# Antibody Fv variants against a DUF1292 domain-containing protein

Target, the DUF1292 domain-containing protein from Ezakiella: MPESLAVFNESGEATNYLVQARFDLNGQEYIAISSAEDLSDELLFLRVEIDGSGNTIYTEPFPMETRKLEEKYKSIKKLLN

Starting Fv, numbered sequentially along each chain (H: heavy, L: light; target residues unprefixed): VH: EVQLVESGGGLVQPGGSLRLSCAASEFTLSKYYMSWVRQAPGKGLEWVSVIYQLGRTFYADSVKGRFTISRDNSKNTLYLQMNSLRAEDTGVYYCARGEGSAFDYWGQGTLVTVSS VL: DIQMTQSPSSLSASVGDRVTITCQASQDIEDYHNWYQQKPGKAPKLLIFDGDNLATGVPSRFSASGSGTDFTFTISSLQPEDIATYYCHQDYRSKSTFGQGTRLEIK

Here is the predicted structure of the unmutated complex.
């Protein structure tokens, strides 16, 4: 079963996602996640970062990262099949 | 078809406030980064603000501290709270959906007029 | 912040002409530049994204090129329906900016 992850928004509301992949691109760790309710929904990519207290946090990638992340995910998807 | 419909524009005096709404249909608003872009009469496009999928926000320097972008995911609606309005804020305000590094869908715009 | 400087501000051309509009970014944005068409009283419409990719339904007479800081938008054979204002755009990092626009008229 895919790993489940709760991600909090700006209002403190949690949304549960399924982690579809964890990977590295150019020294930065990312995750690809999808809605737990509808797996056909678009993937969301997040940067995995460590805050000043040593906690793992997730941040939105910049628009310039998106194309590269989609390409990386497609190659990972092929390896998992 | 994806649609974005802005509302809430109108005439307001300098120093006043307005809240703009952008209702989204045929897509889940919180899965995309969403922006406000404005256009003064006879002028070019000026980006105003963005809210990212997890709620991180950024603002143009010209509106920082006066405008607040927000959303209500249960209503699939984007907002722009505009405070301390100035004459130079007059224009048509568009909401736009971000895809990659571009804005692929735009609303029709709502007019804000700041005048005495 | 990344500034986009677009030229010319306006231009007139005849049907069938090749039209070229340029845009310069204040910082290297790779090929992440976009172009929009706006007709009077209408919202902008995405024509070209991420350098040279045509948006769905956009005629092939529209193209763009360039990487780094210098970008070019071209209409290979101007048509009467191409009367509009054109904007270059970047959304490379967290803040977006547009060029000041080029108003295109038919002679």

All structures and effects described here were computed for the binding interface, not measured.

## Trial 1

Applied to the starting design, the first template, H:p.Ile51Asn + L:p.Asp91Leu + L:p.Tyr92Asp had a strongly negative predicted effect. No reliable pose emerged. H:Ile51 (CDR-H2) had only grazed Glu10, and L:Asp91 (CDR-L3) Pro63, whereas L:Tyr92 had packed against Met64 and shared a backbone hydrogen bond with it. Putting a charge beside that methionine was a plausible cause, but the changes were not separated.

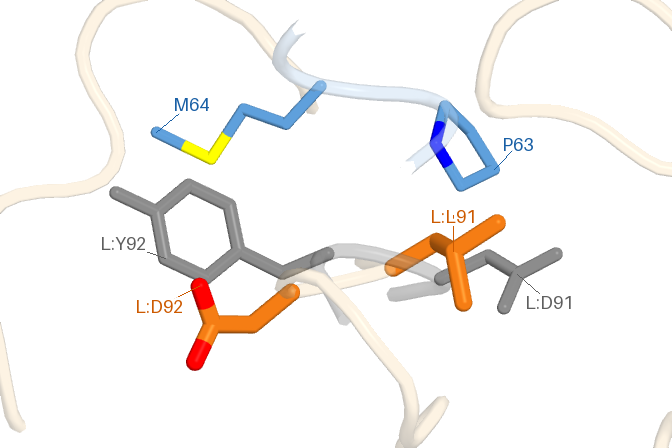
L:p.Tyr92Asp and L:p.Asp91Leu near Pro63 and Met64, with old side chains gray, new ones orange and target residues blue. Only one of the repeated predictions is pictured each time, with dashes for its possible hydrogen bonds; a bond that most other predictions lack is treated as absent in the text.

## Trial 2

For H:p.Tyr52Asn, the predicted effect was strongly negative, and the template was kept. This CDR-H2 tyrosine had lain against Glu60 and Pro63; with asparagine, the complex could not be placed with confidence. Aromatic rings stack well on proline, and the small amide probably could not replace that surface.

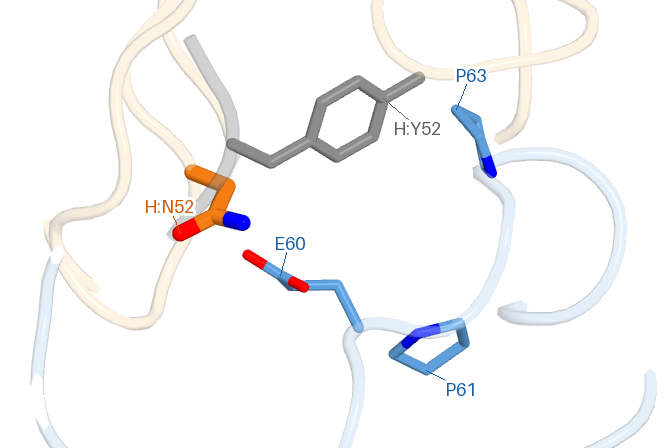
H:p.Tyr52Asn with Glu60, Pro61 and Pro63.

## Trial 3

L:p.Asp91Met had a large positive predicted effect and became part of the template. Where aspartate had scarcely reached Pro63, methionine packed against it. A flexible, nonpolar chain presumably suited the proline ring better than a short carboxylate, enough to outweigh the loss of L:Ser94's contact with Phe62.

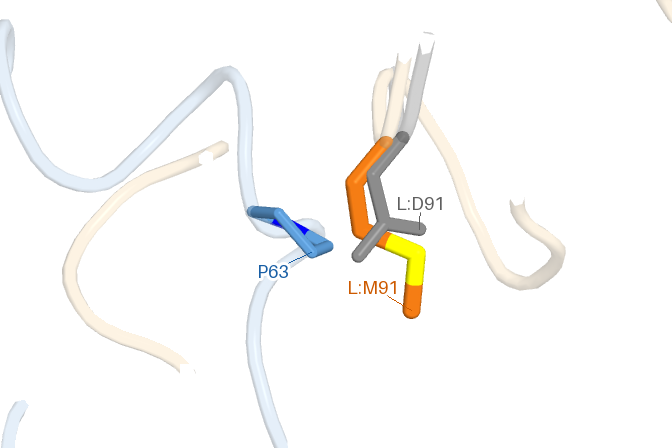
L:p.Asp91Met with Pro63.

## Trial 4

The predicted effect of L:p.Met91Gly was negative, so methionine stayed. Glycine hardly touched Pro63, and a salt bridge between L:Asp50 and Arg67 also disappeared. Methionine therefore seemed to contribute packing of its own, beyond removing the aspartate's charge.

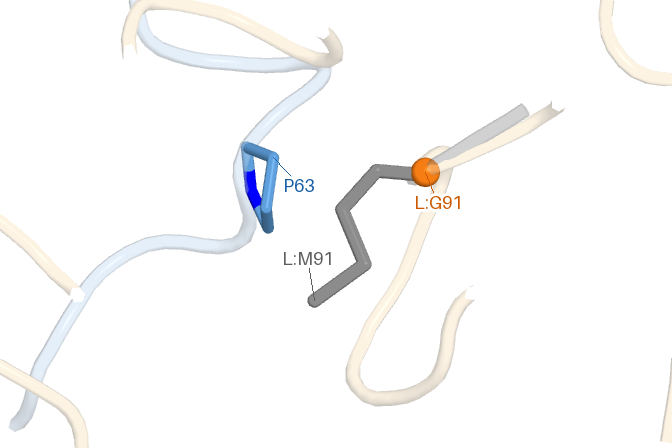
L:p.Met91Gly with Pro63.

## Trial 5

H:p.Lys31Arg, in CDR-H1, was predicted to be neutral and was not adopted. Lysine had formed salt bridges with Asp38 and Glu42 and packed on Glu42. Arginine instead hydrogen-bonded to the backbones of Ile33 and Glu42 and rested against Ser34, Glu42 and Leu43. The new contacts apparently just offset the lost charge pairs.

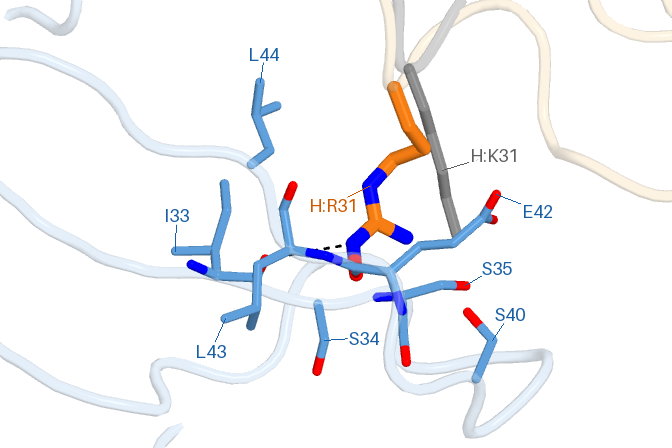
H:p.Lys31Arg with Ile33, Ser34, Glu42, Leu43 and nearby target residues.

## Trial 6

With L:p.Arg93Gly, the predicted effect was negative, leaving the template unchanged. The CDR-L3 arginine had packed on Phe62, while glycine only brushed Phe62 and Pro63. L:Ser94 regained Phe62, and an unfavorable approach of H:Glu99 to Glu70 vanished, but H:Lys31 stopped packing on Glu42 and H:Gln53 on Leu44. In this template, the long side chain seemed to provide useful cover for the phenylalanine.

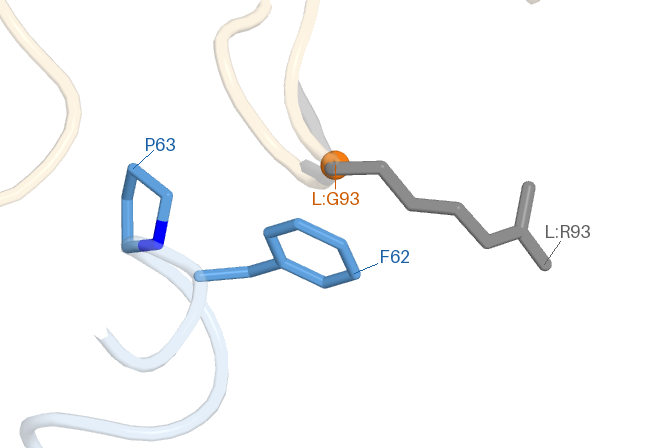
L:p.Arg93Gly with Phe62 and Pro63.

## Trial 7

H:p.Tyr52Gly + H:p.Leu54Tyr + L:p.Tyr32Leu gave a strongly negative predicted effect and was discarded. The pose shifted. H:Gly52 lost Pro63 and barely reached Glu60. In CDR-L1, L:Leu32 only skimmed Met64 and Lys68, whereas tyrosine had packed on Met64 and Arg67 and hydrogen-bonded to both.

H:Leu54 had lain on Val7, Leu46 and Glu60. Its replacement kept the Glu60 contacts, including a backbone hydrogen bond, but otherwise moved to Leu44, Pro61 and the Phe45 backbone. The loss at H:52 was consistent with trial 2, although no single change could be blamed.

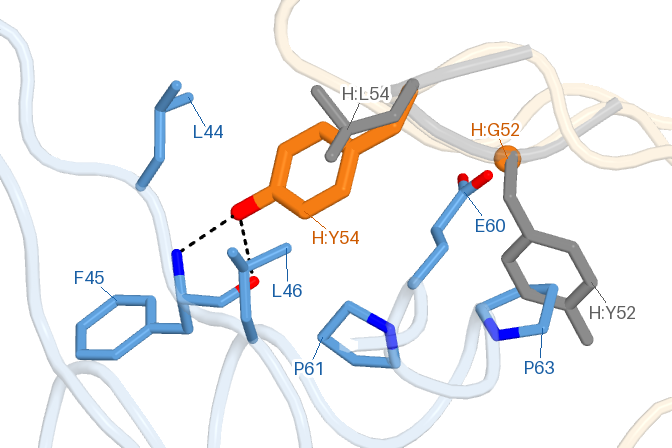
H:p.Leu54Tyr and H:p.Tyr52Gly with Leu44, Phe45, Leu46, Glu60, Pro61 and Pro63, the old binder overlaid on the new pose.

## Trial 8

The CDR-H2 combination H:p.Leu54Pro + H:p.Gly55Phe + H:p.Arg56Tyr was strongly negative in its predicted effect and was not retained. No dependable pose was obtained. In the template, this stretch had held Glu60 through the backbones of H:Leu54 and H:Gly55 and a salt bridge from H:Arg56. Proline lacks a backbone NH, phenylalanine disfavors turns open to glycine, and tyrosine carries no positive charge, so any of the changes might have broken that hold.

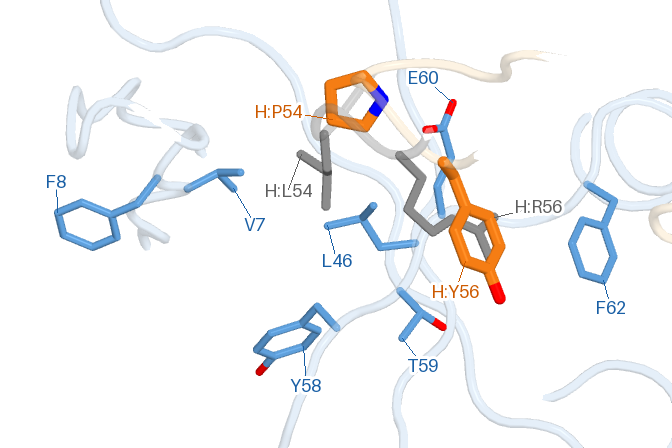
H:p.Leu54Pro and H:p.Arg56Tyr with Val7, Leu46, Glu60 and nearby target residues.

## Trial 9

L:p.Asp31Glu, in CDR-L1, produced a neutral predicted effect, and aspartate was kept. Its salt bridge to Arg67 was not reproduced by the longer glutamate, which made no lasting target contact. L:Tyr32 also lost its contacts with Arg67 and its hydrogen bond to the Met64 backbone. That these losses cost so little suggested that the interactions were not decisive.

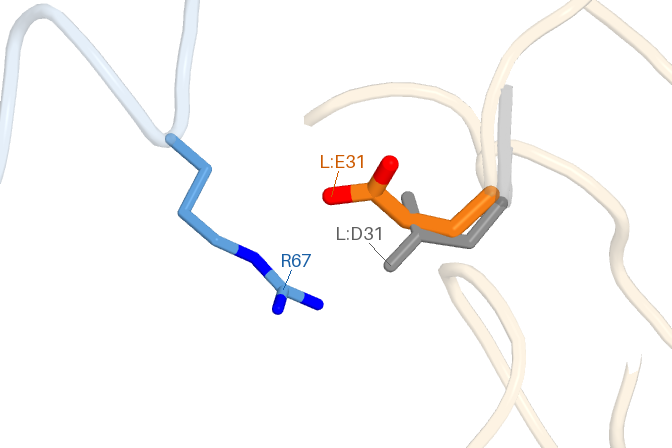
L:p.Asp31Glu with Arg67.

## Trial 10

A large negative predicted effect followed L:p.Arg93Ser, so the template stood. Serine lost the arginine's contact with Phe62, and the pose moved. H:Arg56 came to lie on Phe62, H:Lys31 paired with Asp41 and stopped packing on Glu42, and the H:Gly55 backbone released Glu60. A short side chain again appeared insufficient in this template, although the contacts did not clearly explain why serine fared worse than glycine.

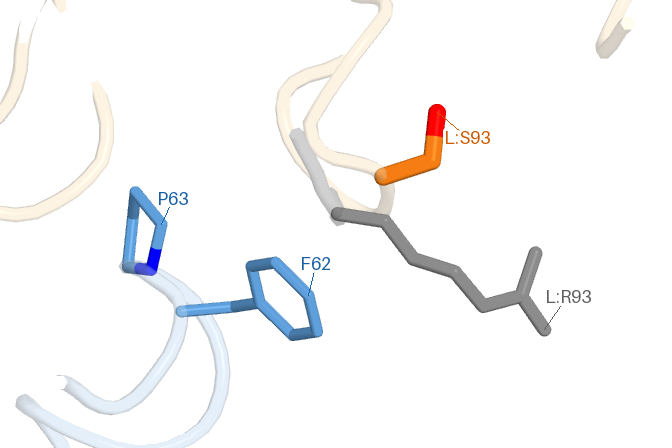
L:p.Arg93Ser with Phe62 and Pro63.

## Trial 11

Together, H:p.Lys31Arg + L:p.Met91Gln + L:p.Arg93Leu had a neutral predicted effect and were not carried forward. H:Arg31 traded the lysine's salt bridges for packing on Ser34 and Ser35 and a hydrogen bond to the Glu42 backbone. L:Gln91 still packed on Pro63, and L:Leu93 on Phe62. This suggested that reach mattered more at these light-chain positions than sulfur or positive charge, though opposing effects could have cancelled.

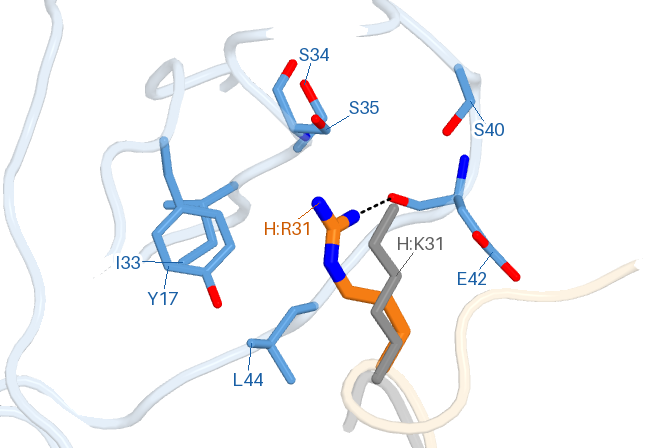
H:p.Lys31Arg with Ser34, Ser35, Glu42 and nearby target residues.

## Trial 12

For L:p.Met91Tyr the predicted effect was negative, and methionine remained. Tyrosine also packed on Pro63, but contacts elsewhere rearranged. The hydrogen bonds from H:Gly55 to Glu60 and from L:Tyr32 to Arg67 were lost, as was H:Lys31 packing on Glu42, while H:Gln53 gained a backbone bond to Glu60 and L:Ser94 reached Phe62. The bulky, rigid ring may have fitted less well than a flexible chain.

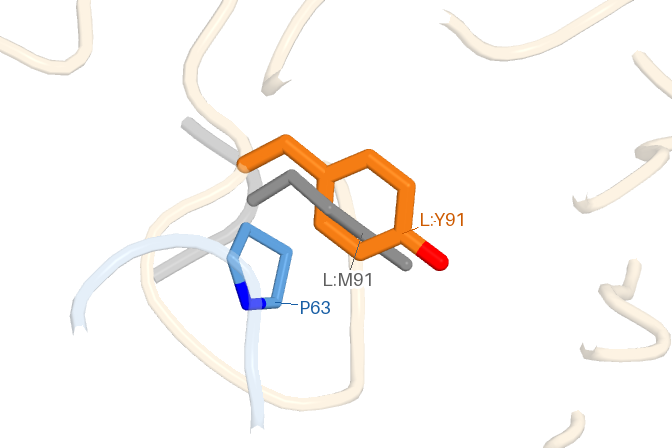
L:p.Met91Tyr with Pro63.

## Trial 13

H:p.Leu29Phe yielded a positive predicted effect and entered the template. Neither side chain at this CDR-H1 position made steady contact with the target, and the only gain was H:Lys31 packing on Leu43. Phenylalanine commonly anchors this loop in the antibody core, so it may have acted indirectly through loop shape.

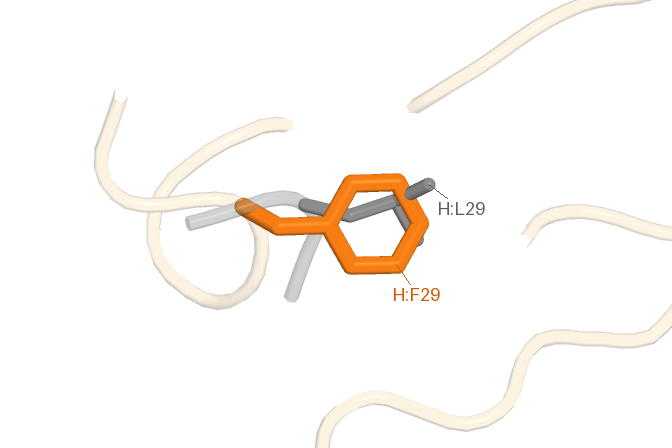
H:p.Leu29Phe, with no target residue close enough to be drawn.

## Trial 14

The predicted effect of H:p.Phe58Tyr + H:p.Gly98Leu + L:p.Arg93Gly was positive, and all three joined the template. In CDR-H3, H:Leu98 packed on Pro63, where glycine had made no stable contact. H:Tyr58 (CDR-H2) newly grazed Phe62, while L:Gly93 gave up packing there and only lightly touched Phe62, Pro63 and Met64.

Elsewhere, H:Tyr33 gained a hydrogen bond to the Pro61 backbone, H:Gln53 replaced H:Gly55 in bonding to Glu60, and H:Leu54 moved from Val7 and Leu46 to Leu44. Because L:p.Arg93Gly alone had been negative in an earlier template, added nonpolar cover on Pro63 was a plausible source of the gain, but it was not isolated.

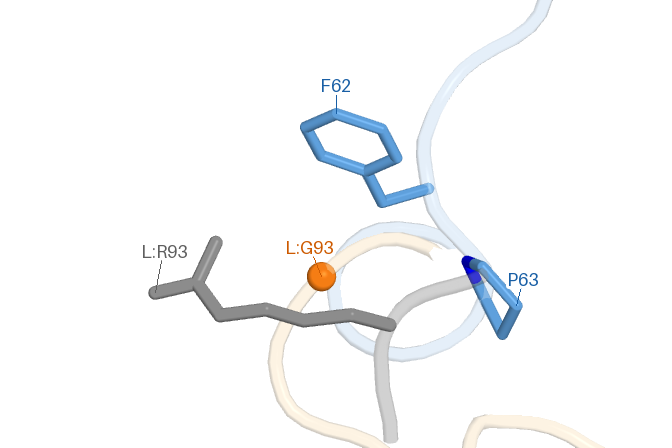
L:p.Arg93Gly with Phe62 and Pro63.

## Trial 15

H:p.Arg56Lys was neutral in its predicted effect, and arginine was retained. Both CDR-H2 side chains packed on Glu10, and the lysine variant added a backbone hydrogen bond to Glu60. Either long, basic residue seemed to suit this acidic patch.

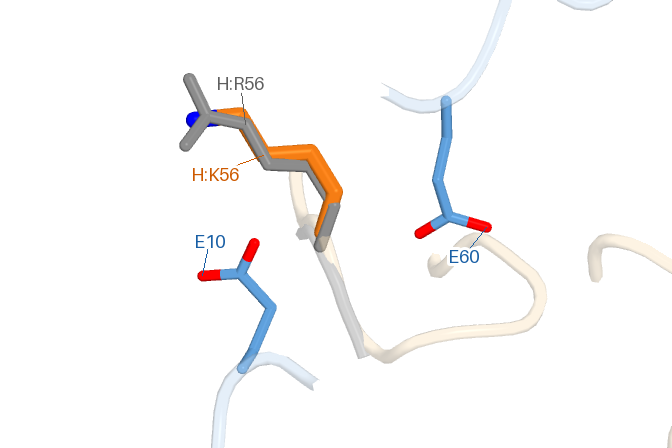
H:p.Arg56Lys with Glu10 and Glu60.

## Final design and target preferences

The best design came from trial 14 and carried H:p.Leu29Phe + H:p.Phe58Tyr + H:p.Gly98Leu + L:p.Asp91Met + L:p.Arg93Gly. Its interface was modelled with confidence, and the predicted effect relative to the start was strongly positive.

Final sequence: VH: EVQLVESGGGLVQPGGSLRLSCAASEFTFSKYYMSWVRQAPGKGLEWVSVIYQLGRTYYADSVKGRFTISRDNSKNTLYLQMNSLRAEDTGVYYCARLEGSAFDYWGQGTLVTVSS VL: DIQMTQSPSSLSASVGDRVTITCQASQDIEDYHNWYQQKPGKAPKLLIFDGDNLATGVPSRFSASGSGTDFTFTISSLQPEDIATYYCHQMYGSKSTFGQGTRLEIK

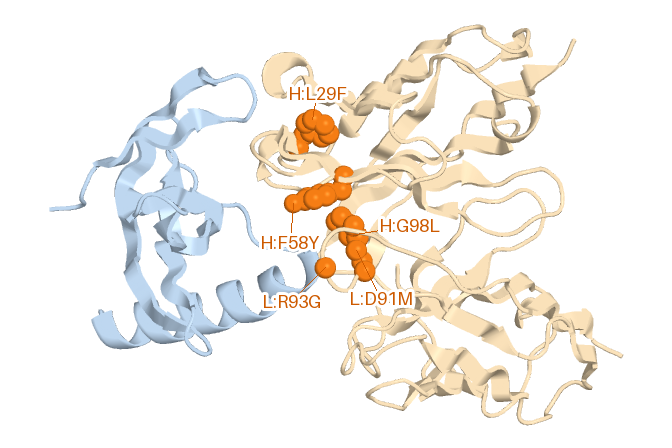
The final complex, with the target pale blue, the binder pale orange and side chains that differ from the start as orange spheres.

Above all, the predictions favored nonpolar and aromatic cover on Pro63 and Met64, at the start of a target helix. Pro63 was surrounded by H:Tyr33, H:Tyr52, H:Leu98 and L:Met91, and Met64 by L:Tyr32, L:Tyr92 and H:Ser101. L:91 did best with a medium-sized, flexible, uncharged side chain, and H:52 with its aromatic ring.

Alongside, the models favored a CDR-H2 whose backbone could hydrogen-bond to Glu60, with H:Leu54 against strand residues Asn9 and Leu44. Lysine or arginine served at H:31 and H:56, facing Glu42 and Glu10, and phenylalanine was preferred at H:29. Arg67 was met by L:Phe49 and a salt bridge from L:Asp50, while the like charges of H:Glu99 and Glu70 remained an untested liability.

The predictions argued against aspartate, glycine or tyrosine at L:91, small residues at H:52, and rebuilding H:54 to H:56 with proline and aromatics. They also disfavored shortening L:93 beside Phe62 on its own, as glycine there succeeded only alongside other changes.